# Side-chain swaps in a minibinder against a DUF458 protein

Our target was a DUF458 domain-containing protein from the Patescibacteria group.

Target sequence: MFHSPTHGALELPQVRERILLFLAEEPERKYQLVVGTDSQPHNGSGVDFVTTIVIHRIGYGGIYFWQRVVNKKKYVLRQRMYEEETMSLAMAEIVLALLHKDGVTKYDVEIHVDIGQFGKTREMITEIVGMIRGSGYAVKIKPESYAASKIADRYT

Starting binder: QEKEEEEREENMIEYNYVRFFKVLLKMVLDKAKKGLVSKKTAKNAKKYLKRFEKLEKEYEEILAQ

Computed backbone of the complex, before any changes:
């Protein structure tokens, strides 16, 4: 379940619909899709993870959706950071797959995912991002991505 | 035991990297079918997609245990 300041509680299909409507309102504008996850200790015990999906209409505001997951498991810092990156990747994959199916490529959308700190394929991934960007298809990861952690911090 | 758990966590993040970038590569190839990217980019995207499809299967087997 997701939450939005404007639309209240939403399921993923409704999040998808709101994103597509937002893009269609001003189809000539430039947009940024930002996905990131951050965490805080939960009051009492456990960890709060907040995954945020942001669509910025560059220079003209945006819309936001977040999902909060409370996990009672004990995490050391490394495990929390791995989980944050995993949740960001998983959500970004789901959102992009849905939007791609619905023709998001006809809009000018730059994609930012707050990832790129971990993994043994990291160098290959940086190369792929560079190649995709050079083709005019805009994707950014850390350190060039917008700070999704700062956006997520607003909701933790 | 702690190293085994950490290795599994690392494999999980690698799996999610592979899945996410597969989506991006497919999006690039769809643009290529419409003539909207260079031939060099299309060729590289096909090469990376084949590599990532292979990696995805490998990680699925590892993580199914």
């Amino acid at each position: 379940m997701f939450h939005s300041p404007t639309h209240g509680a939403l399921e993923l299909p409704q999040v998808r619909e709101r994103i597509l409507l937002f893009l269609a309102e001003e189809p000539e504008r430039k947009y940024q899709l930002v996905v990131g996850t951050d965490s805080q200790p939960h009051n009492g015990s456990g960890v709060d993870f907040v995954t945020t999906i942001v669509i910025h209409r560059i220079g003209y505001g945006g819309i936001y959706f977040w999902q909060r997951v409370v996990n009672k498991k004990k995490y050391v810092l490394r495990q929390r950071m791995y989980e944050e990156e995993t949740m960001s990747l998983a959500m970004a994959e789901i959102v992009l797959a849905l939007l791609h199916k619905d023709g998001v490529t006809k809009y000018d959308v730059e994609i930012h995912v707050d990832i790129g700190q971990f993994g043994k394929t990291r160098e290959m991934i940086t190369e792929i991002v560079g190649m995709i960007r050079g083709s005019g298809y805009a994707v950014k990861i850390k350190p060039e991505s917008y700070a999704a952690s700062k956006i997520a911090d607003r909701y933790t | 035991q702690e190293k085994e758990e950490e290795e599994r966590e690392e494999n999980m993040i690698e799996y999610n990297y592979v899945r996410f970038f597969k989506v991006l590569l497919k999006m690039v190839l769809d643009k290529a079918k419409k003539g909207l990217v260079s031939k060099k980019t299309a060729k590289n995207a096909k090469k990376y997609l084949k590599r990532f499809e292979k990696l995805e299967k490998e990680y699925e087997e590892i993580l199914a245990q």

Every structure and every change in binding here was predicted by a computational model, not measured.

## 1. Val28→Ile

We began on the binder's first helix, where Val28 rested against target Ile132. Predicted affinity held steady, so the starting design remained the parent, our best so far. Isoleucine met the same partner, and its extra carbon apparently added little.

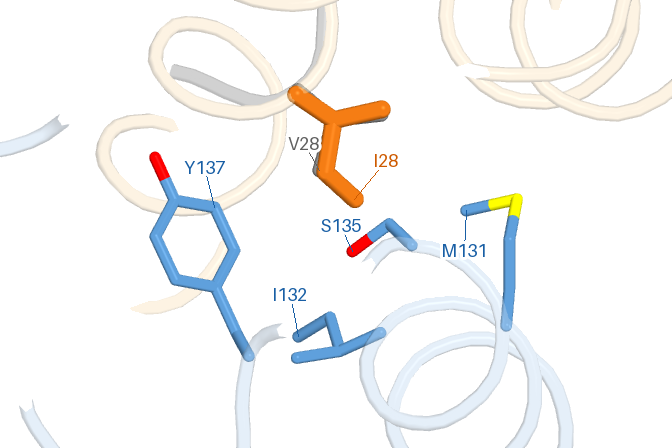
Val28→Ile, with the old side chain gray, the new one orange, and target residues, including Ile132, blue. Only one of the repeated predictions is pictured each time, with dashes for its possible hydrogen bonds; the discussion ignores those that don't recur across predictions.

## 2. Lys26→Glu

Next came a charge reversal at binder Lys26, which only grazed target His100. This candidate was expected to bind about as well as the parent and was left behind. Glutamate was just as peripheral, suggesting that charge mattered little here.

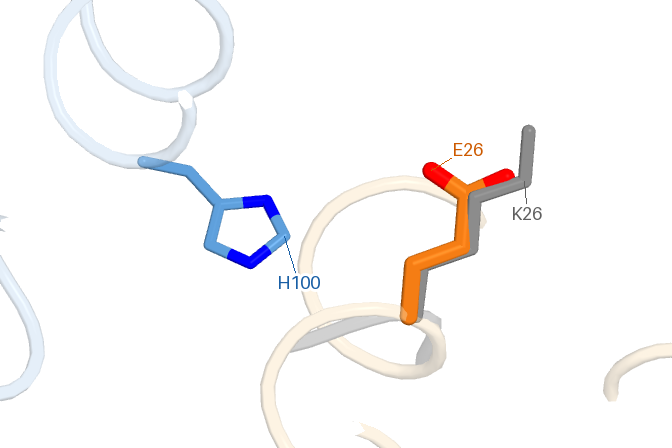
Lys26→Glu beside target His100.

## 3. Phe21→Trp + Val23→Phe

What about larger hydrophobic groups? Binder Phe21 lay against target Ile125, Ile128 and Val129, and binder Val23 against target Glu93, Leu96 and Ala97.

Predicted affinity fell sharply, and the parent stayed. No reliable bound arrangement emerged. Crowding was a plausible cause, though either swap could have been responsible.

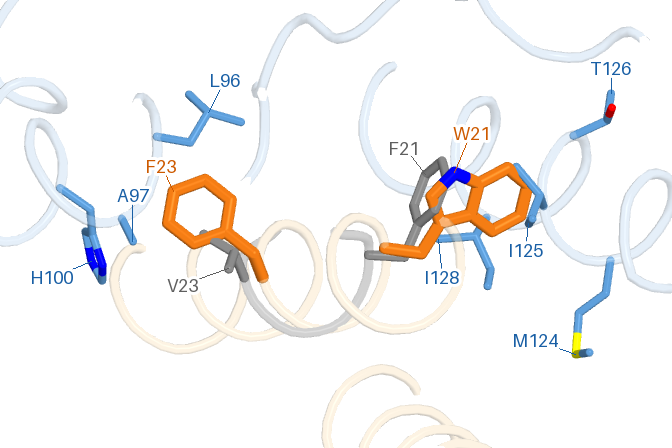
Phe21→Trp + Val23→Phe laid onto the parent's pose, near target Leu96, Ala97, Ile125 and Ile128.

## 4. Arg51→Gln

Over on the binder's second helix, Arg51 leaned on target Met124. Glutamine left predicted affinity essentially unchanged and was not kept. The shorter side chain hardly reached that methionine, so the original contact was probably worth little.

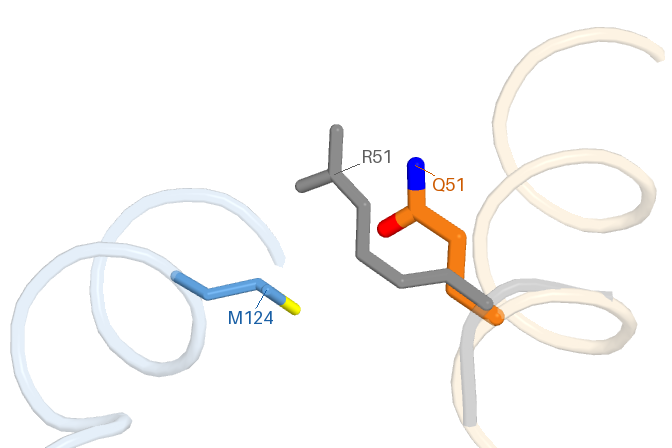
Arg51→Gln beside target Met124.

## 5. Glu9→His + Ile13→Trp + Lys31→Tyr + Tyr48→Gly

Here, binder Glu9 hydrogen-bonded to target Gln79, while Ile13 met target Tyr82 and Phe118. Binder Lys31 touched target Tyr137, and Tyr48 lay across target Met124, Glu127 and Ile128.

The result was expected to be a far weaker binder and was discarded. It could not be placed with confidence. Adding bulk in one place while stripping it from another may have spoiled the fit, and glycine also tends to destabilize helices.

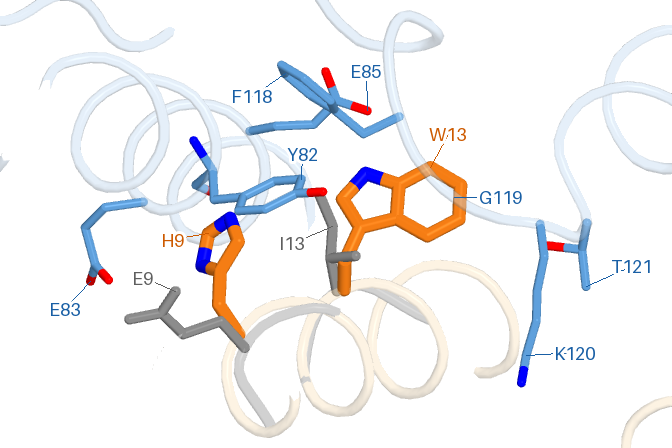
Ile13→Trp + Glu9→His overlaid on the parent's pose, near target Tyr82, Glu85 and Phe118.

## 6. Phe20→Asn + Lys26→Leu

Binder Phe20 sat among target Leu89, Ala92, Glu93, Leu96 and Val113, whereas binder Lys26 merely brushed target His100.

Predicted affinity decreased steeply, ruling the pair out. There was no trustworthy complex to inspect. A small polar amide would probably fill that largely hydrophobic pocket poorly, although it was never tried alone.

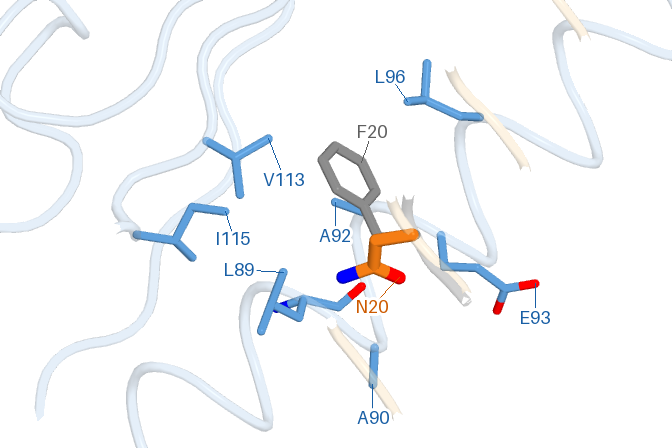
Phe20→Asn laid onto the parent's pose, among target Leu89, Ala92, Leu96 and Val113.

## 7. Asp30→Asn + Phe52→Trp

This pair involved both binder helices: Asp30 hydrogen-bonded to target His100, and Phe52 pressed against target Met124 and Ile128.

The parent survived, because predicted affinity fell a long way. The binding geometry was uncertain, leaving an oversized ring and an altered hydrogen bond as possibilities we could not separate.

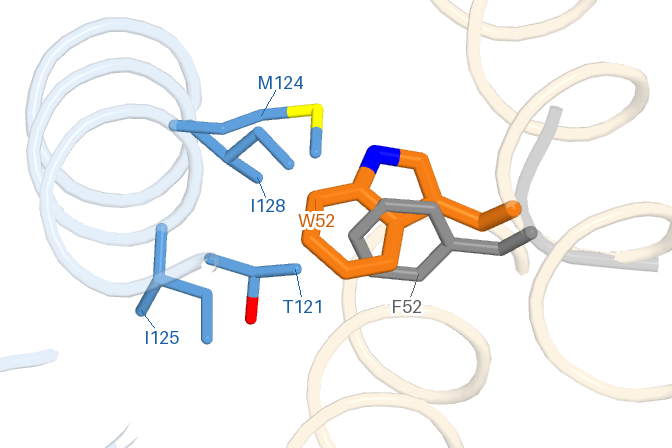
Phe52→Trp superimposed on the parent's pose, near target Met124, Ile125 and Ile128.

## 8. Tyr17→Leu

Binder Tyr17 hydrogen-bonded to the target at Glu85 and the backbone of Gly116 and Phe118, and also touched its Leu89, Ile115 and Ile125. What would leucine do there?

Predicted affinity rose, giving us a new parent. Leucine gave up those hydrogen bonds and nestled against target Leu89, Phe118 and Ile125. A compact aliphatic group may have fitted better than a ring. Remember, too, that a buried hydroxyl must shed water, a cost its hydrogen bonds do not always repay.

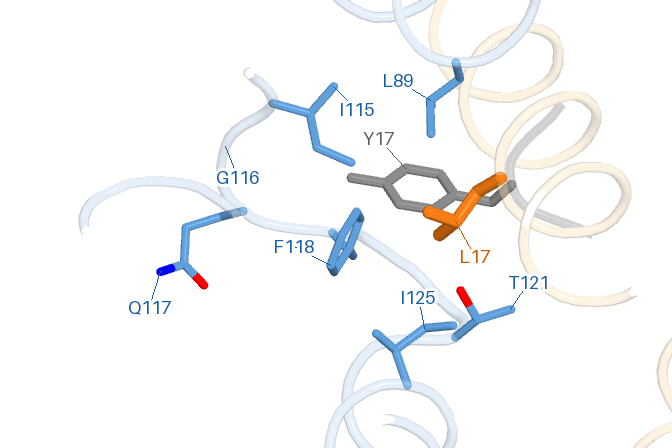
Tyr17→Leu among target Leu89, Ile115, Phe118 and Ile125.

## 9. Ile13→Val + Lys26→Tyr + Asn44→Glu + Lys54→Glu

In this parent, Ile13 contacted target Tyr82. Binder Lys26 and Asn44 skimmed target His100 and Met131, respectively, and binder Lys54 had no lasting partner across the interface.

Predicted affinity increased, and all four swaps were carried forward. Val13 touched target Tyr82 and Glu85, with a backbone hydrogen bond to target Thr86, while the other three stayed peripheral. Binder Asn11 also gained a hydrogen bond to target Lys120. Closer seating or a more negative surface might have helped, but no single swap could claim the gain.

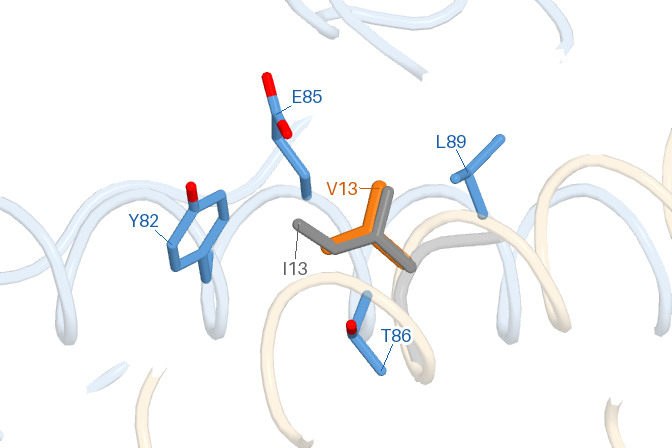
Ile13→Val with target Tyr82, Glu85, Thr86 and Leu89.

## 10. Leu24→Arg

Now to binder Leu24, which was surrounded by target Leu96, Ile132 and Val139. With arginine there, predicted affinity fell drastically, and the swap was rejected. No convincing complex formed in the model, probably because a long, charged side chain was ill suited to such oily surroundings.

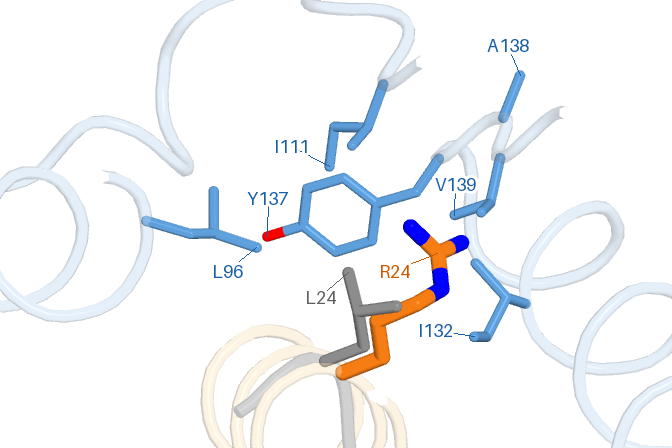
Leu24→Arg laid onto the parent's pose, among target Leu96, Ile132 and Val139.

## 11. Leu17→Phe + Arg19→Lys + Val23→Phe + Asp30→Asn

Binder Leu17 touched target Leu89 and Ile125, and Val23 touched target Leu96 and Ala97. Binder Arg19 formed a salt bridge with target Glu93, and Asp30 a hydrogen bond with target His100.

This candidate was expected to be a weaker binder, so the parent stood. Both polar links disappeared. Binder Phe17 left target Leu89 for Ile115, Thr121 and Arg122, while Phe23 additionally reached target His100. The new aromatic contacts apparently did not make up for the combined losses.

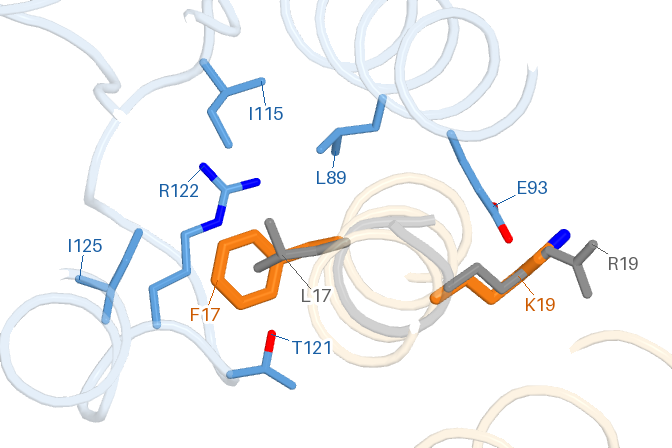
Leu17→Phe + Arg19→Lys near target Leu89, Glu93, Ile115 and Ile125.

## 12. Phe20→Lys + Leu24→Lys + Val28→Met + Asp30→Glu

Together, binder Phe20 and Leu24 covered a target patch including Leu89, Leu96, Val113 and Ile132. Binder Val28 met target Ser135 and Tyr137, and Asp30 bonded to target His100.

A large decrease in predicted affinity eliminated this candidate, which had no dependable placement. Burying two lysines would probably be costly, though the other swaps may have contributed.

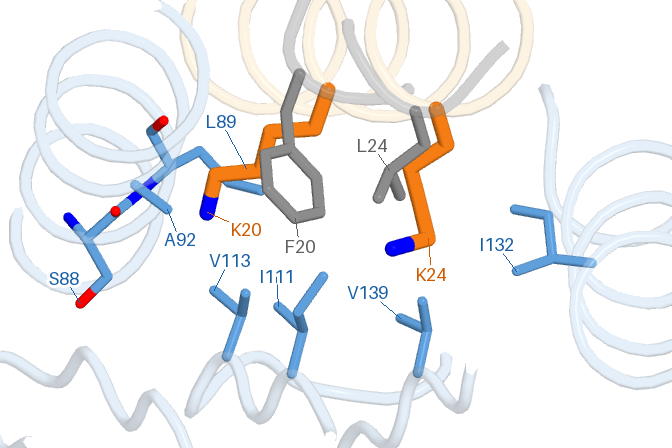
Phe20→Lys + Leu24→Lys overlaid on the parent's pose, near target Leu89, Val113, Ile132 and Val139.

## 13. Glu5→Asp + Met12→Leu + Glu14→Leu + Ala45→Lys

Binder Glu5 paired with target Lys73, and Glu14 hydrogen-bonded to the target loop at Lys120 and Thr121. Binder Met12 and Ala45 rested on target Thr86 and Met131, respectively.

Predicted affinity fell heavily, and nothing was kept. The salt bridge and the loop hydrogen bonds vanished. On the binder, Leu12 scarcely reached its partner, Leu14 lay against target Thr121 and Met124, and Lys45 turned to target Ser135. Several losses probably added up.

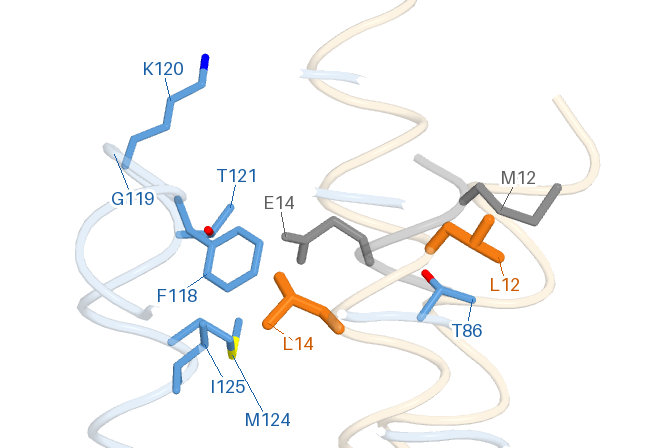
Glu14→Leu + Met12→Leu near target Thr86, Lys120, Thr121 and Met124.

## 14. Glu9→Ala + Asn16→Tyr

Binder Glu9 had a salt bridge to target Lys73, a hydrogen bond to its Gln79 and contact with its Tyr82. Binder Asn16 touched target Leu89.

This candidate was expected to be a stronger binder and became the parent. Ala9 retained only target Tyr82, while Tyr16 spread across target Thr86, Leu89 and Ala90. Binder Glu5 took up a hydrogen bond to target Gln79. Either broader packing or removing a partly buried charge could have helped; this pair alone could not tell us which.

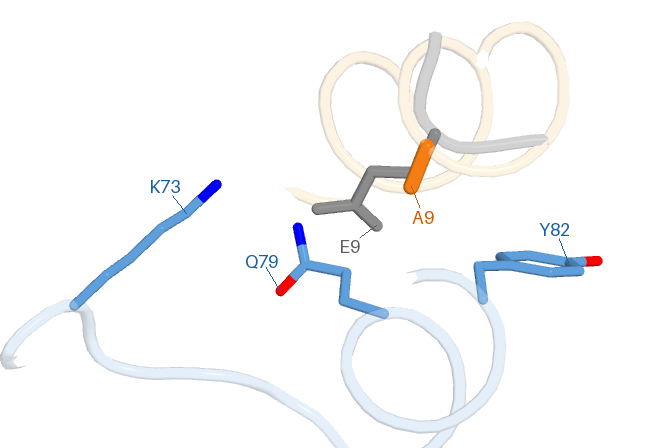
Glu9→Ala with target Lys73, Gln79 and Tyr82.

## 15. Val13→Ala + Tyr16→Ala

What if two binder side chains were trimmed? Val13 lay against target Tyr82 and Glu85, and Tyr16 against target Thr86, Leu89 and Ala90.

Predicted affinity hardly moved, and the parent remained. Ala13 kept target Tyr82 and the backbone hydrogen bond to target Thr86, and Ala16 still reached target Thr86 and Leu89. The helix seemed to sit close enough for methyl groups to suffice.

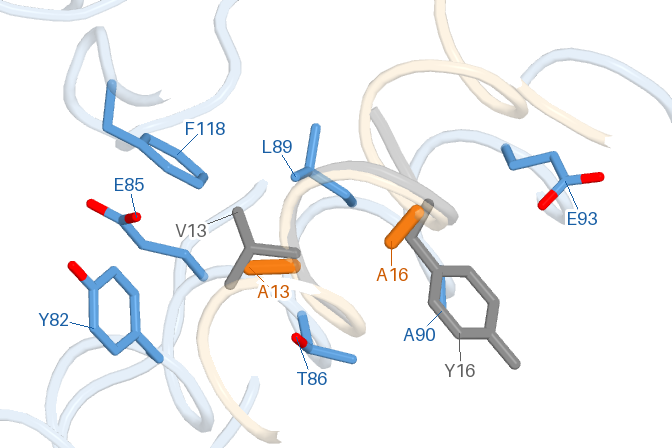
Val13→Ala + Tyr16→Ala near target Tyr82, Thr86, Leu89 and Phe118.

## 16. Lys47→Arg

On the binder's second helix, Lys47 made no persistent contact with the target. Predicted affinity stayed level with arginine, which was not adopted. It found no partner either, presumably leaving the interface as it was.

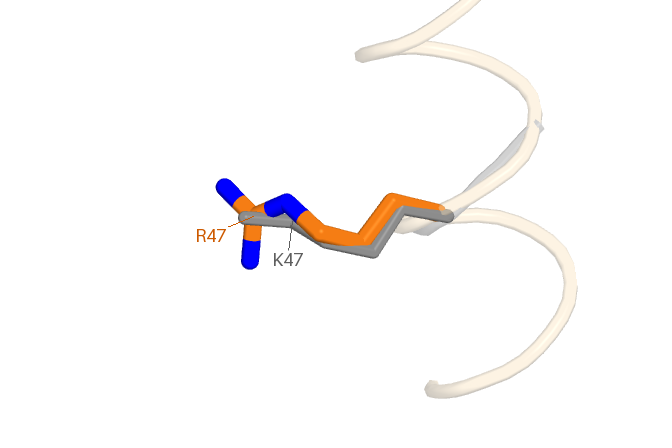
Lys47→Arg, with no target residue close enough to draw.

## 17. Tyr26→Thr

Binder Tyr26 made only glancing contact with target His100. Expected binding was much the same with threonine, so tyrosine stayed. Threonine had no stable target contact, suggesting that the ring had been dispensable.

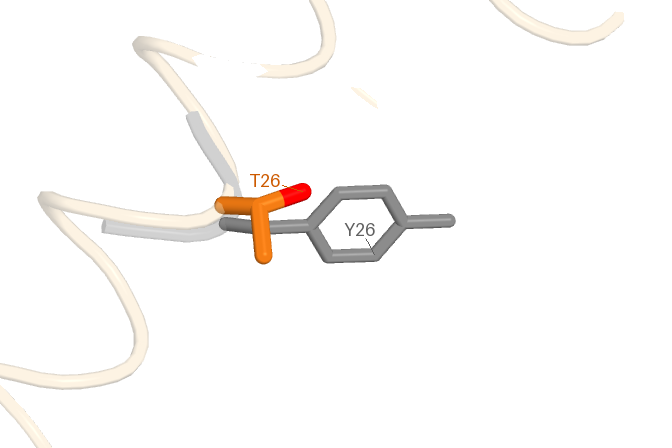
Tyr26→Thr, with no target residue near enough to show.

## 18. Tyr16→Asn

This swap restored the starting residue at binder position 16, where tyrosine covered target Thr86, Leu89 and Ala90.

Predicted affinity was about the same, and the parent was retained. Asparagine touched only target Leu89. Notice that this left Glu9→Ala as the sole surviving swap from candidate 14, making it the likelier source of that gain.

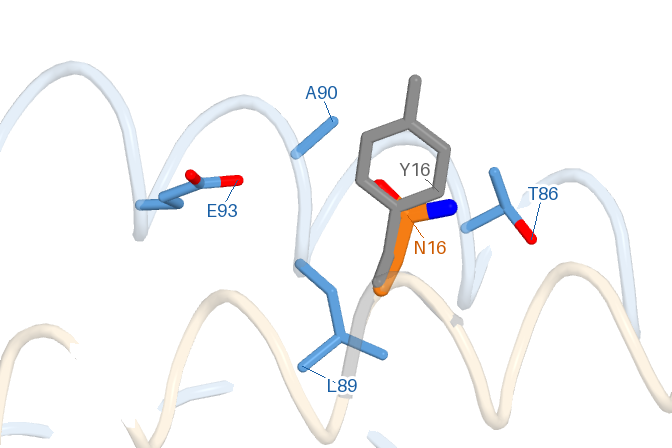
Tyr16→Asn with target Thr86, Leu89, Ala90 and Glu93.

## What the predictions favored

Candidate 14 was the best overall and was expected to be a far stronger binder than the start. It carried Glu9→Ala + Ile13→Val + Asn16→Tyr + Tyr17→Leu + Lys26→Tyr + Asn44→Glu + Lys54→Glu.

Final binder: QEKEEEERAENMVEYYLVRFFKVLLYMVLDKAKKGLVSKKTAKEAKKYLKRFEELEKEYEEILAQ

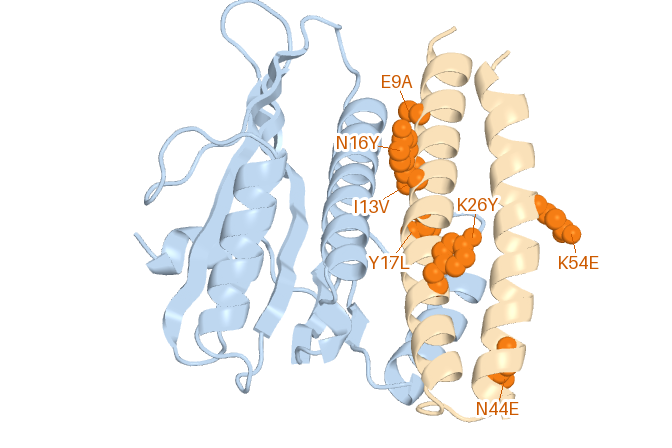
The final complex, with the target pale blue, the binder pale orange, and side chains that differ from the start as orange spheres.

So what did this target want? The predictions favored a hydrophobic stripe on the binder's first helix: Leu17, Phe20, Phe21, Val23 and Leu24, facing target Leu89, Leu96, Ile125 and Ile132. Binder Tyr48 and Phe52 extended it over target Met124 and Ile128. Leucine was preferred to tyrosine at binder position 17, small side chains sufficed at 9, 13 and 16, and positions 26, 47 and 51 tolerated their single swaps.

Around that core, the favored binder kept polar links from Glu14 to target Thr121, Arg19 to target Glu93, and Asp30 to target His100, although none was tested alone. The clearest thing to avoid was a charged side chain like arginine at binder position 24. Combined swaps also argued, less directly, against polar residues at 20 and extra bulk at 21, 23 and 52.